# Designing an antibody Fv against a DUF1292 domain-containing protein

The target was a DUF1292 domain-containing protein from Flammeovirga: MKTFKGVSIIDTDGKKKEFIIGAPFLGDESREIEEVYVEDWHQYPLVIVKTSLGEQHFADVAFEMLYEE

The starting Fv, numbered sequentially along each chain, was: VH: QVQLQQSGAELARPGASVKLSCKASGYDFEFLIMQWLKQRPGQGLEWIGAILPSNGVTKFTQKFKDKATLTADKSSTTAYMQLSSLASEDSAVYYCARPETPRSPYAYWGQGTTLTVSS VL: QAVVTQESALTTSPGETVTLTCRSSTGAITEKDYANWVQEKPDHLFTGLIGGTSDRLPGVPARFSGSLIGDKAALIITGAQTEDEAIYFCALVLKDEDVFGGGTKLTVL

Computed backbone of the complex, before any changes:
Amino acid sequence: MKTFKGVSIIDTDGKKKEFIIGAPFLGDESREIEEVYVEDWHQYPLVIVKTSLGEQHFADVAFEMLYEE
Amino acid sequence: QVQLQQSGAELARPGASVKLSCKASGYDFEFLIMQWLKQRPGQGLEWIGAILPSNGVTKFTQKFKDKATLTADKSSTTAYMQLSSLASEDSAVYYCARPETPRSPYAYWGQGTTLTVSS
Amino acid sequence: QAVVTQESALTTSPGETVTLTCRSSTGAITEKDYANWVQEKPDHLFTGLIGGTSDRLPGVPARFSGSLIGDKAALIITGAQTEDEAIYFCALVLKDEDVFGGGTKLTVL
């Protein structure tokens, strides 16, 4: 069974970003990623990364859910 | 402490434009959706639209897509709404609001900005 | 075009339980409509109370709760207090927009 570990996105700037549970948010060691999920936002996908400072939202992005083997 | 501080009251003439601001503090402004609402005197609330400051993605109701322009300045943590071609029906109190989660989009509100459009 | 309907006014007394309701013209309200409840006090002081039908927001007193009752969303105030006198708005998160009800003026006497 595969275990969910995070999400990979390509933002509107074309840059790939990865959000892995337990890892720092965008390199910020003070913000550990606690949860990653996708929610509907007016019936479009919204990628949500939750850290100690609350939620971070990513809209209009390509994304891929990541799993451990 | 989450705070949304909106700009002061505006008086404008028909046909003009106005730019309203919402200064955010106490949270990660860049990565959280900001929403805008309109309340006419003695009436309910209308949803205008939303912006994600990090990449500038916006969504509007059909009614406001040609009336309102949403922008954000990440360095000052300030969201802006410009209203164009003002008419009397644009007289209202305008609010910014941010979510707690996507399922609770109206958790924290600014104090409102009153816009009066008169000849 | 969805229309969200609320009672225009309700009166209660301190200590009483009062229920405010929210109905959609397009059918039964479900968990996927993410019903929200917002309080407006003078002058234009808005505070979120409930999101996602029943999730109490941080700092909101425990006397406020939300649920679905039949086809409607409900805000329940258990043991109303005089400071609860306010206008309460219901909002639904729909496909193309959020839709607010007209608001319920709650009087606590």
């Amino acid at each position: 069974m595969k275990t969910f570990k995070g999400v990979s996105i390509i933002d509107t700037d074309g840059k790939k970003k990865e959000f892995i549970i337990g890892a720092p948010f965008l390199g910020d060691e003070s913000r550990e990623i606690e949860e990653v999920y996708v929610e509907d936002w007016h019936q479009y996908p919204l990628v949500i990364v939750k850290t100690s400072l609350g939620e971070q939202h990513f809209a209009d992005v390509a994304f891929e859910m990541l799993y451990e083997e | 402490q989450v705070q949304l501080q909106q700009s002061g009251a505006e008086l404008a003439r028909p046909g003009a434009s106005v730019k309203l601001s919402c200064k955010a503090s106490g949270y990660d402004f860049e990565f959280l959706i900001m929403q805008w609402l309109k309340q006419r005197p003695g009436q309910g609330l209308e949803w205008i639209g939303a912006i994600l400051p990090s990449n500038g993605v916006t969504k509007f109701t059909q009614k406001f897509k040609d009336k309102a322009t949403l922008t954000a300045d990440k360095s000052s943590t300030t969201a802006y709404m410009q209203l164009s071609s003002l008419a009397s029906e644009d007289s209202a109190v305008y609010y910014c609001a941010r979510p707690e989660t996507p399922r609770s989009p109206y958790a924290y509100w600014g104090q409102g900005t009153t816009l009066t459009v008169s000849s | 075009q969805a229309v969200v309907t609320q009672e225009s006014a309700l009166t209660t007394s301190p200590g009483e339980t009062v229920t405010l309701t929210c109905r959609s013209s397009t059918g039964a309200i479900t968990e996927k409509d993410y019903a929200n409840w917002v309080q407006e006090k003078p002058d234009h002081l808005f505070t979120g109370l409930i999101g996602g039908t029943s999730d109490r927001l941080p700092g909101v007193p425990a006397r406020f709760s939300g649920s679905l009752i039949g086809d409607k969303a409900a805000l329940i105030i258990t043991g109303a207090q005089t400071e609860d006198e306010a206008i309460y708005f219901c909002a639904l998160v729909l496909k193309d927009e959020d839709v607010f009800g007209g608001g319920t003026k709650l009087t606590v006497l």

All structures and binding outcomes here were computed predictions, and none came from an assay.

## CDR-L3 and CDR-H3 near target Q43 and E55

With L:K95→R present, the binder's predicted hold on the target stayed about the same. (H: and L: mark the binder's heavy and light chains; unprefixed residues are the target's.) The lysine had rested against Q43. Arginine, also long and positively charged, kept that contact and added a hydrogen bond between the two backbones, while L:D96 gained a bond to Q43. The extra bonds brought no clear benefit, and the starting design remained the template.

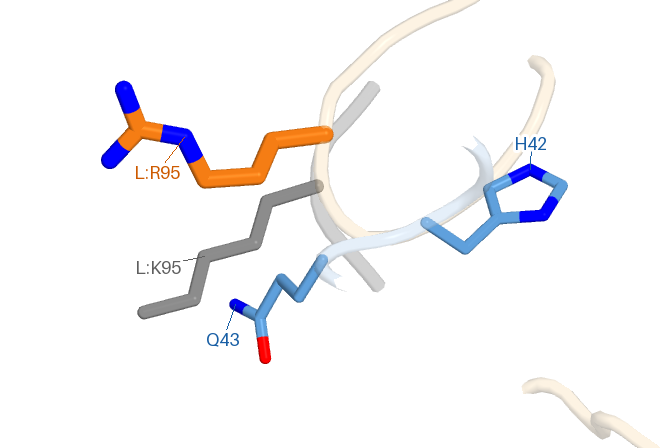
L:K95→R beside target H42 and Q43, with the old side chain in gray, the new one in orange and target residues in blue. In every panel, a dashed line is a polar contact in that particular model; the text follows the consensus of the predictions, so the two can differ.

According to the model, H:T101→G likely had little effect on binding. The threonine had lain against E55, which glycine only grazed, and the neighboring H:P102 lost its contact with L46. Since the side chain could be removed at no evident cost, it probably contributed little. The template kept its threonine.

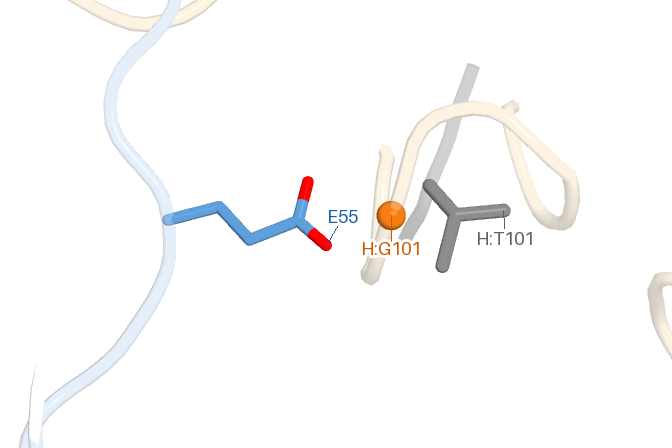
H:T101→G and the nearby target E55.

L:D96→S was tried, and modelled binding held steady. The aspartate had only brushed H42, and serine was similarly peripheral to H42 and Q43. A negative charge seemed unnecessary here, but serine offered no advantage and was not kept.

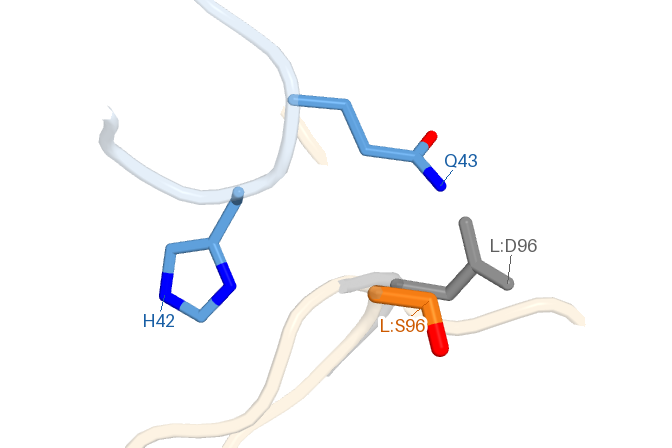
L:D96→S with target H42 and Q43.

## Around target H57–D60 and H42

When H:L52→K was introduced, predicted binding weakened sharply. The leucine had sat against H57, F58 and A59, a patch of rings and small nonpolar surfaces. The variant could not be placed on the target with confidence, so there were no new contacts to read. Plausibly a longer side chain with a charged tip fitted badly into a space that suited a compact hydrocarbon. Leucine stayed.

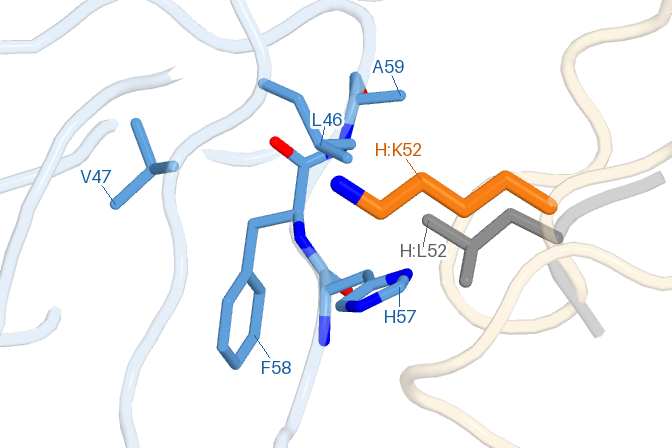
H:L52→K, with the variant laid onto the earlier design's pose, among target L46, V47, H57, F58 and A59.

In the H:F31→Y variant, the computed association was about as strong as in the template. Both rings nestled against F25, L26, Q56 and F58, and both residues made a backbone-to-backbone hydrogen bond with H57. The shared ring presumably did the work on this largely hydrophobic patch. The added hydroxyl made no new bond, and phenylalanine was retained.

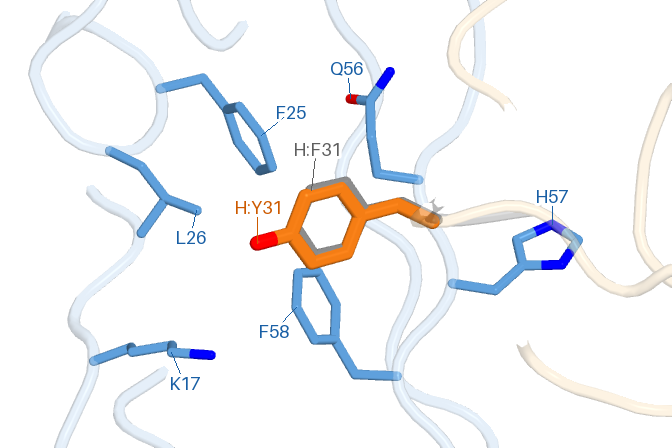
H:F31→Y among target K17, F25, L26, Q56, H57 and F58.

Next came L:D98→Q, which gave a looser predicted binder than the template. The aspartate had made only glancing contact with H42, yet the glutamine variant had no reliable docked arrangement. So slight a contact did not explain the loss, although the short carboxylate may have helped shape the loop or favored the nearby histidine. The substitution was dropped.

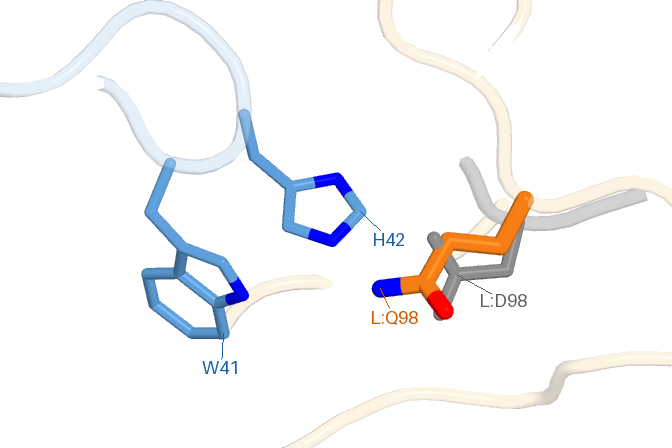
L:D98→Q near target W41 and H42.

With H:V57→T in place, the modelled grip on the target was essentially unchanged. Threonine has nearly the shape of valine and leaned on D60 just as valine had, without using its hydroxyl for a bond. Contacts appeared elsewhere, H:K59 with W41, H:P102 with H57 and H:R103 with E39, but they did not add up to a gain. Valine stayed in the template.

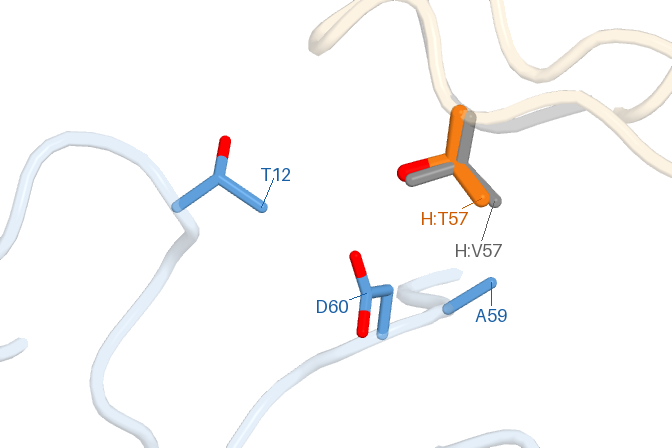
H:V57→T with target T12, A59 and D60.

By the model's account, H:L52→F/H:R103→P likely diminished binding greatly, and no trustworthy complex emerged. The pair put a bulky ring where leucine had met H57, F58 and A59, and removed the arginine that formed a salt bridge with E39. Proline could also have constrained the CDR-H3 backbone. Either substitution might have been responsible, and neither was carried forward.

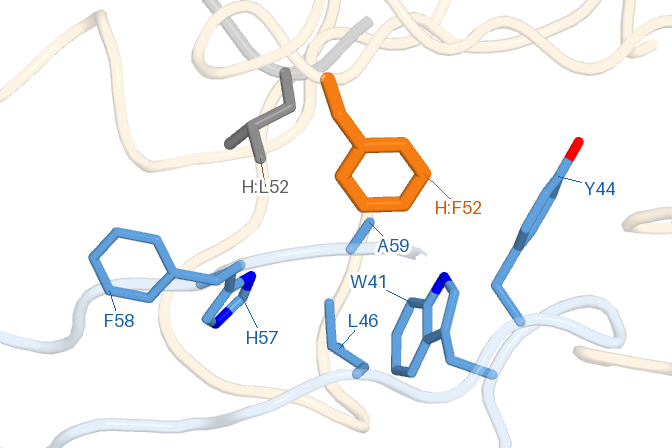
The H:L52→F substitution among target W41, Y44, L46, H57, F58 and A59.

## CDR-H1, the target's E55–H57 strand and the Q43 loop

H:D28→Y was tested, and binding stayed level in the model. The aspartate had formed a salt bridge with R31. Tyrosine instead lay against F25, R31 and Q56 and hydrogen-bonded to the target's own D28, while the backbone of L:E97 picked up a bond to H42. This looked like an even trade of a charge pair for ring contacts, and the aspartate was left in place.

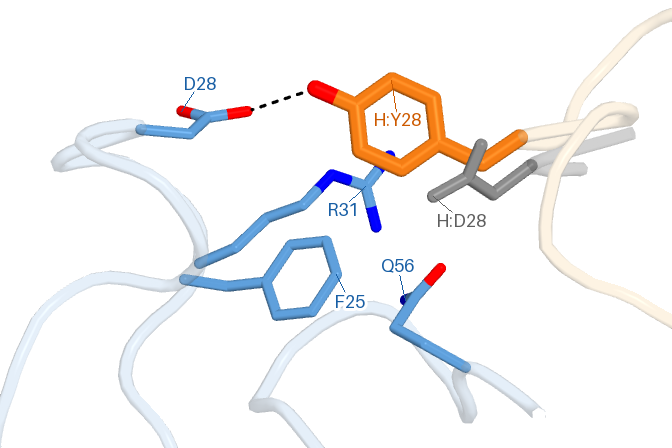
H:D28→Y with target F25, D28, R31 and Q56.

Once H:L32→N was introduced, predicted binding improved. Leucine had offered only nonpolar contact to E55 and H57, whereas asparagine hydrogen-bonded to the backbone of E55. Next door, the backbone of H:I33 gained a bond to H57, and H:K59 and H:R103 came to rest against W41 and E39, respectively.

An exposed strand backbone presents polar groups that a leucine side chain cannot satisfy. A short amide can, and it may also have let the loop settle closer to the strand. This variant became the template.

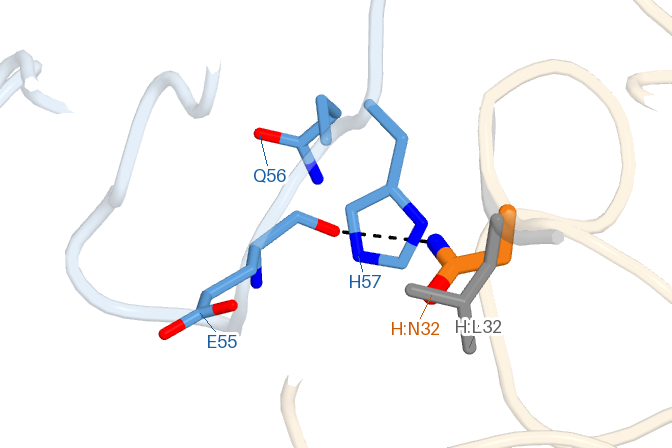
H:L32→N alongside target E55, Q56 and H57.

In the L:K95→R variant of this new template, the predicted association was about as strong as before. Arginine simply lay against Q43, as lysine had. The two basic side chains again appeared interchangeable, and lysine was retained.

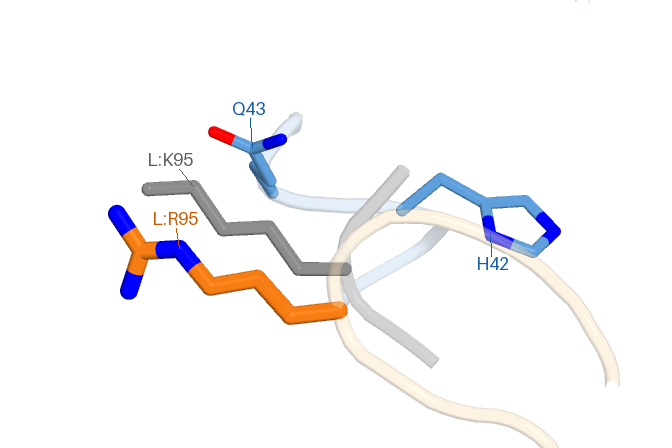
L:K95→R next to target H42 and Q43.

The substitution H:I33→G produced a far looser predicted binder, whose position on the target was uncertain. Isoleucine had fitted against W41 and L46 while its backbone bonded to H57. Glycine would strip away that hydrophobic contact and could make the backbone too flexible to hold the bond. Unlike the side chain of H:T101, this one appeared central to the interface, and it stayed.

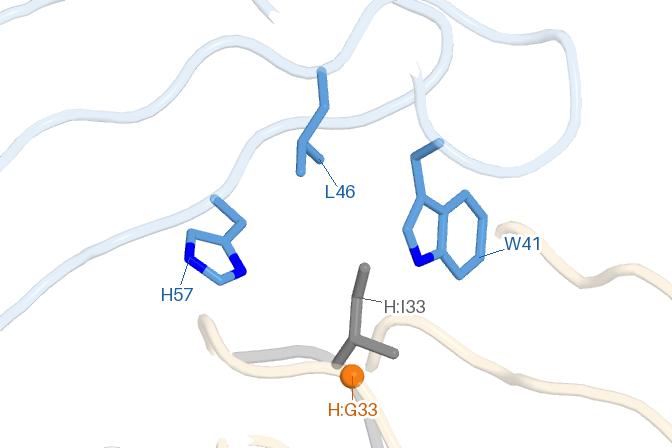
H:I33→G with target W41, L46 and H57.

## CDR-H2 and the surface from target W41 to D60

With H:V57→F present, the binder's predicted hold tightened. Valine had reached only D60. Phenylalanine kept that contact and extended to W41, Y44 and A59, although H:R103 no longer lay as closely against E39.

The similarly sized threonine had made no difference earlier, so reach and nonpolar area were the likely reasons for the gain. The ring could cover aromatic target surface that the short side chains left unused. H:V57→F joined H:L32→N in the template.

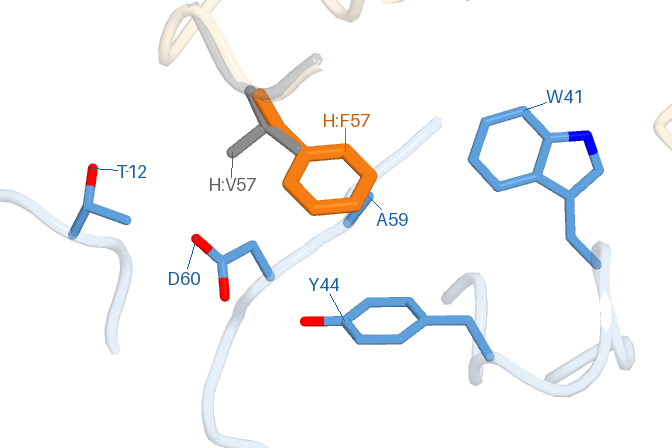
H:V57→F among target T12, W41, Y44, A59 and D60.

The model indicated that H:N55→S likely reduced binding. Asparagine had hydrogen-bonded to D11 and to the backbone of A59, tying together segments far apart in the target's sequence. Serine lost both bonds and merely touched T12, and the return of close contact between H:R103 and E39 did not compensate. Serine was probably too short, and lacked the amide's ability to bridge separate partners. Asparagine was kept.

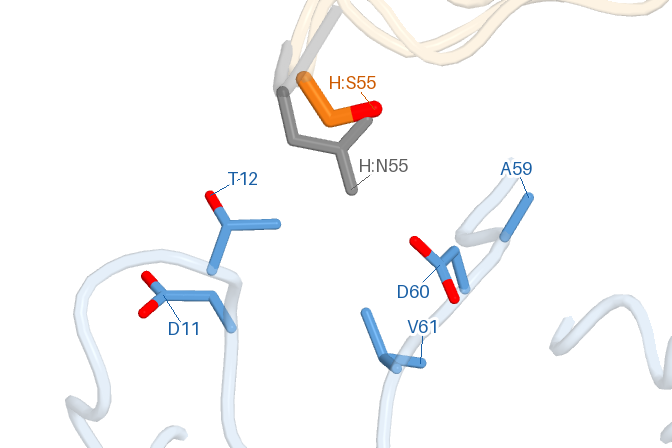
H:N55→S near target D11, T12, A59, D60 and V61.

H:L52→F/L:D98→Y was tried, and modelled binding dropped steeply. The phenylalanine met W41, L46 and A59, giving up leucine's contacts with H57 and F58. L:D98, which in this template hydrogen-bonded to H42, gave way to a tyrosine that lay against H42 and bonded to W41.

The disturbance spread. The backbone bonds from H:I33 to H57 and from L:L94 to H42 disappeared, as did the contact of L:K95 with Q43, though the backbone of L:D96 gained a bond to H42. The larger rings may have displaced the loops, but their separate effects could not be told apart. Both were discarded.

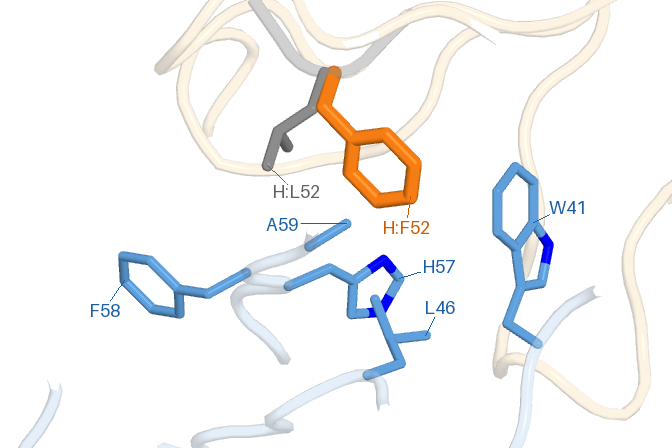
The H:L52→F substitution with target W41, L46, H57, F58 and A59.

When H:L52→Y was introduced alone, predicted binding became much weaker. Locally the tyrosine looked reasonable: it preserved leucine's contacts with H57, F58 and A59 and added a hydrogen bond to the H57 backbone. However, H:I33 lost its backbone bond to H57, H:N55 lost its bond to D11, and H:F57 came away from A59.

New contacts of H:D28 with Q56, H:P102 with H57 and L:V93 with H42 did not make up for this. The ring probably won its own contacts by pushing its neighbors out of position. Every variant that lengthened or enlarged this side chain had fared badly, consistent with a tightly bounded site, and leucine remained.

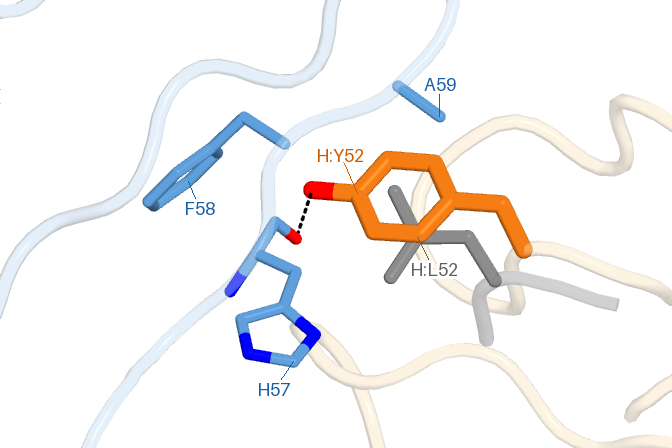
H:L52→Y against target H57, F58 and A59.

## CDR-H3 near target Y37, E39 and E55, with CDR-L3

In the H:E100→Y variant, the computed association was about as strong as in the template. Glutamate and tyrosine both only skirted E55. Removing a negative charge near an acidic target residue might have been expected to help, but the position was apparently too remote to matter. The template was unchanged.

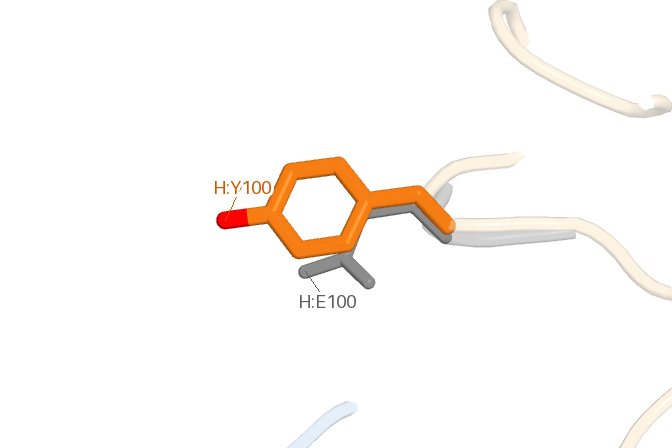
H:E100→Y, with no target residue close enough to be drawn.

The pair H:P102→Y/L:K95→R gave a tighter predicted binder than the template. Proline had contacted E39, L46 and I48. Tyrosine kept E39 and I48, exchanged L46 for the aromatic Y37, and hydrogen-bonded to E55 through its backbone. Unlike proline, it has a backbone NH available for such bonding. On the light chain, arginine kept lysine's contact with Q43 and added a hydrogen bond to it. The backbone of L:E97 also bonded to H42, while H:R103 lost its salt bridge with E39.

Arginine alone had been neutral in earlier templates, which pointed toward the tyrosine. That substitution was never tested alone, however, so the gain could be assigned only to the pair. Both were carried forward.

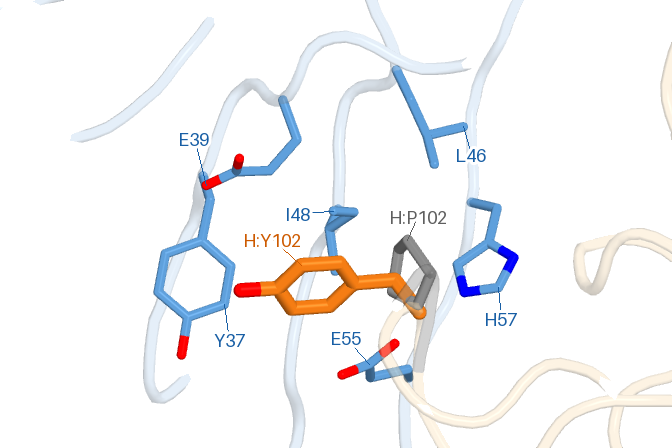
The H:P102→Y substitution among target Y37, E39, L46, I48, E55 and H57.

## The assembled interface

The best design carried H:L32→N/H:V57→F/H:P102→Y/L:K95→R. It was predicted to bind far better than the starting Fv, and its interface was modelled with confidence.

Its sequences were: VH: QVQLQQSGAELARPGASVKLSCKASGYDFEFNIMQWLKQRPGQGLEWIGAILPSNGFTKFTQKFKDKATLTADKSSTTAYMQLSSLASEDSAVYYCARPETYRSPYAYWGQGTTLTVSS VL: QAVVTQESALTTSPGETVTLTCRSSTGAITEKDYANWVQEKPDHLFTGLIGGTSDRLPGVPARFSGSLIGDKAALIITGAQTEDEAIYFCALVLRDEDVFGGGTKLTVL

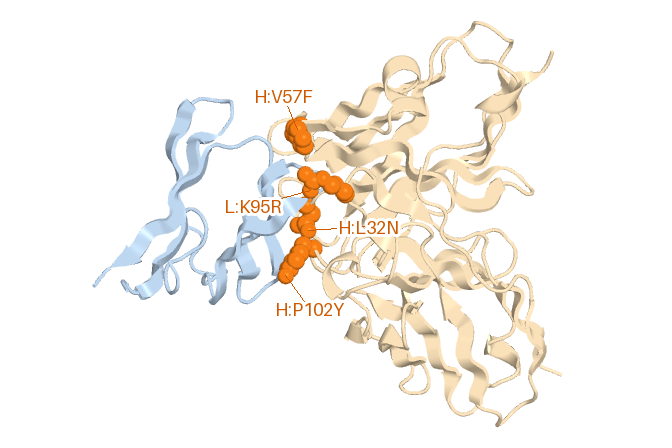
The whole final complex, with the target in pale blue, the binder in pale orange and the side chains that differ from the start as orange spheres.

The predictions favored a hydrophobic center sized to its site: H:I33 against W41, L46 and H57, and the compact H:L52 against H57, F58 and A59. Aromatic rings suited the surrounding surfaces, with H:F31 (or tyrosine) on the F25, L26 and F58 patch, and H:F57 reaching W41 and Y44. H:Y102 beside Y37 and I48 was favored in combination with L:R95.

Among polar groups, the predictions favored short side chains that met specific partners. Asparagine served at H:N32 for the E55 backbone, and at H:N55 for D11 and the A59 backbone. CDR-L3 bonded to H42 and Q43, and was best left with the aspartate of L:D98. The salt bridges to R31 and E39 could be traded for other contacts, and the substitutions tried at H:E100, H:T101 and L:D96 made little difference.

The changes to avoid, by these predictions, were a charged or bulky replacement for H:L52, removal of the H:I33 side chain, shortening of H:N55 and glutamine in place of L:D98. Added bulk was favored where it reached unused target surface while leaving the hydrogen bonds to E55, H57 and D11 intact.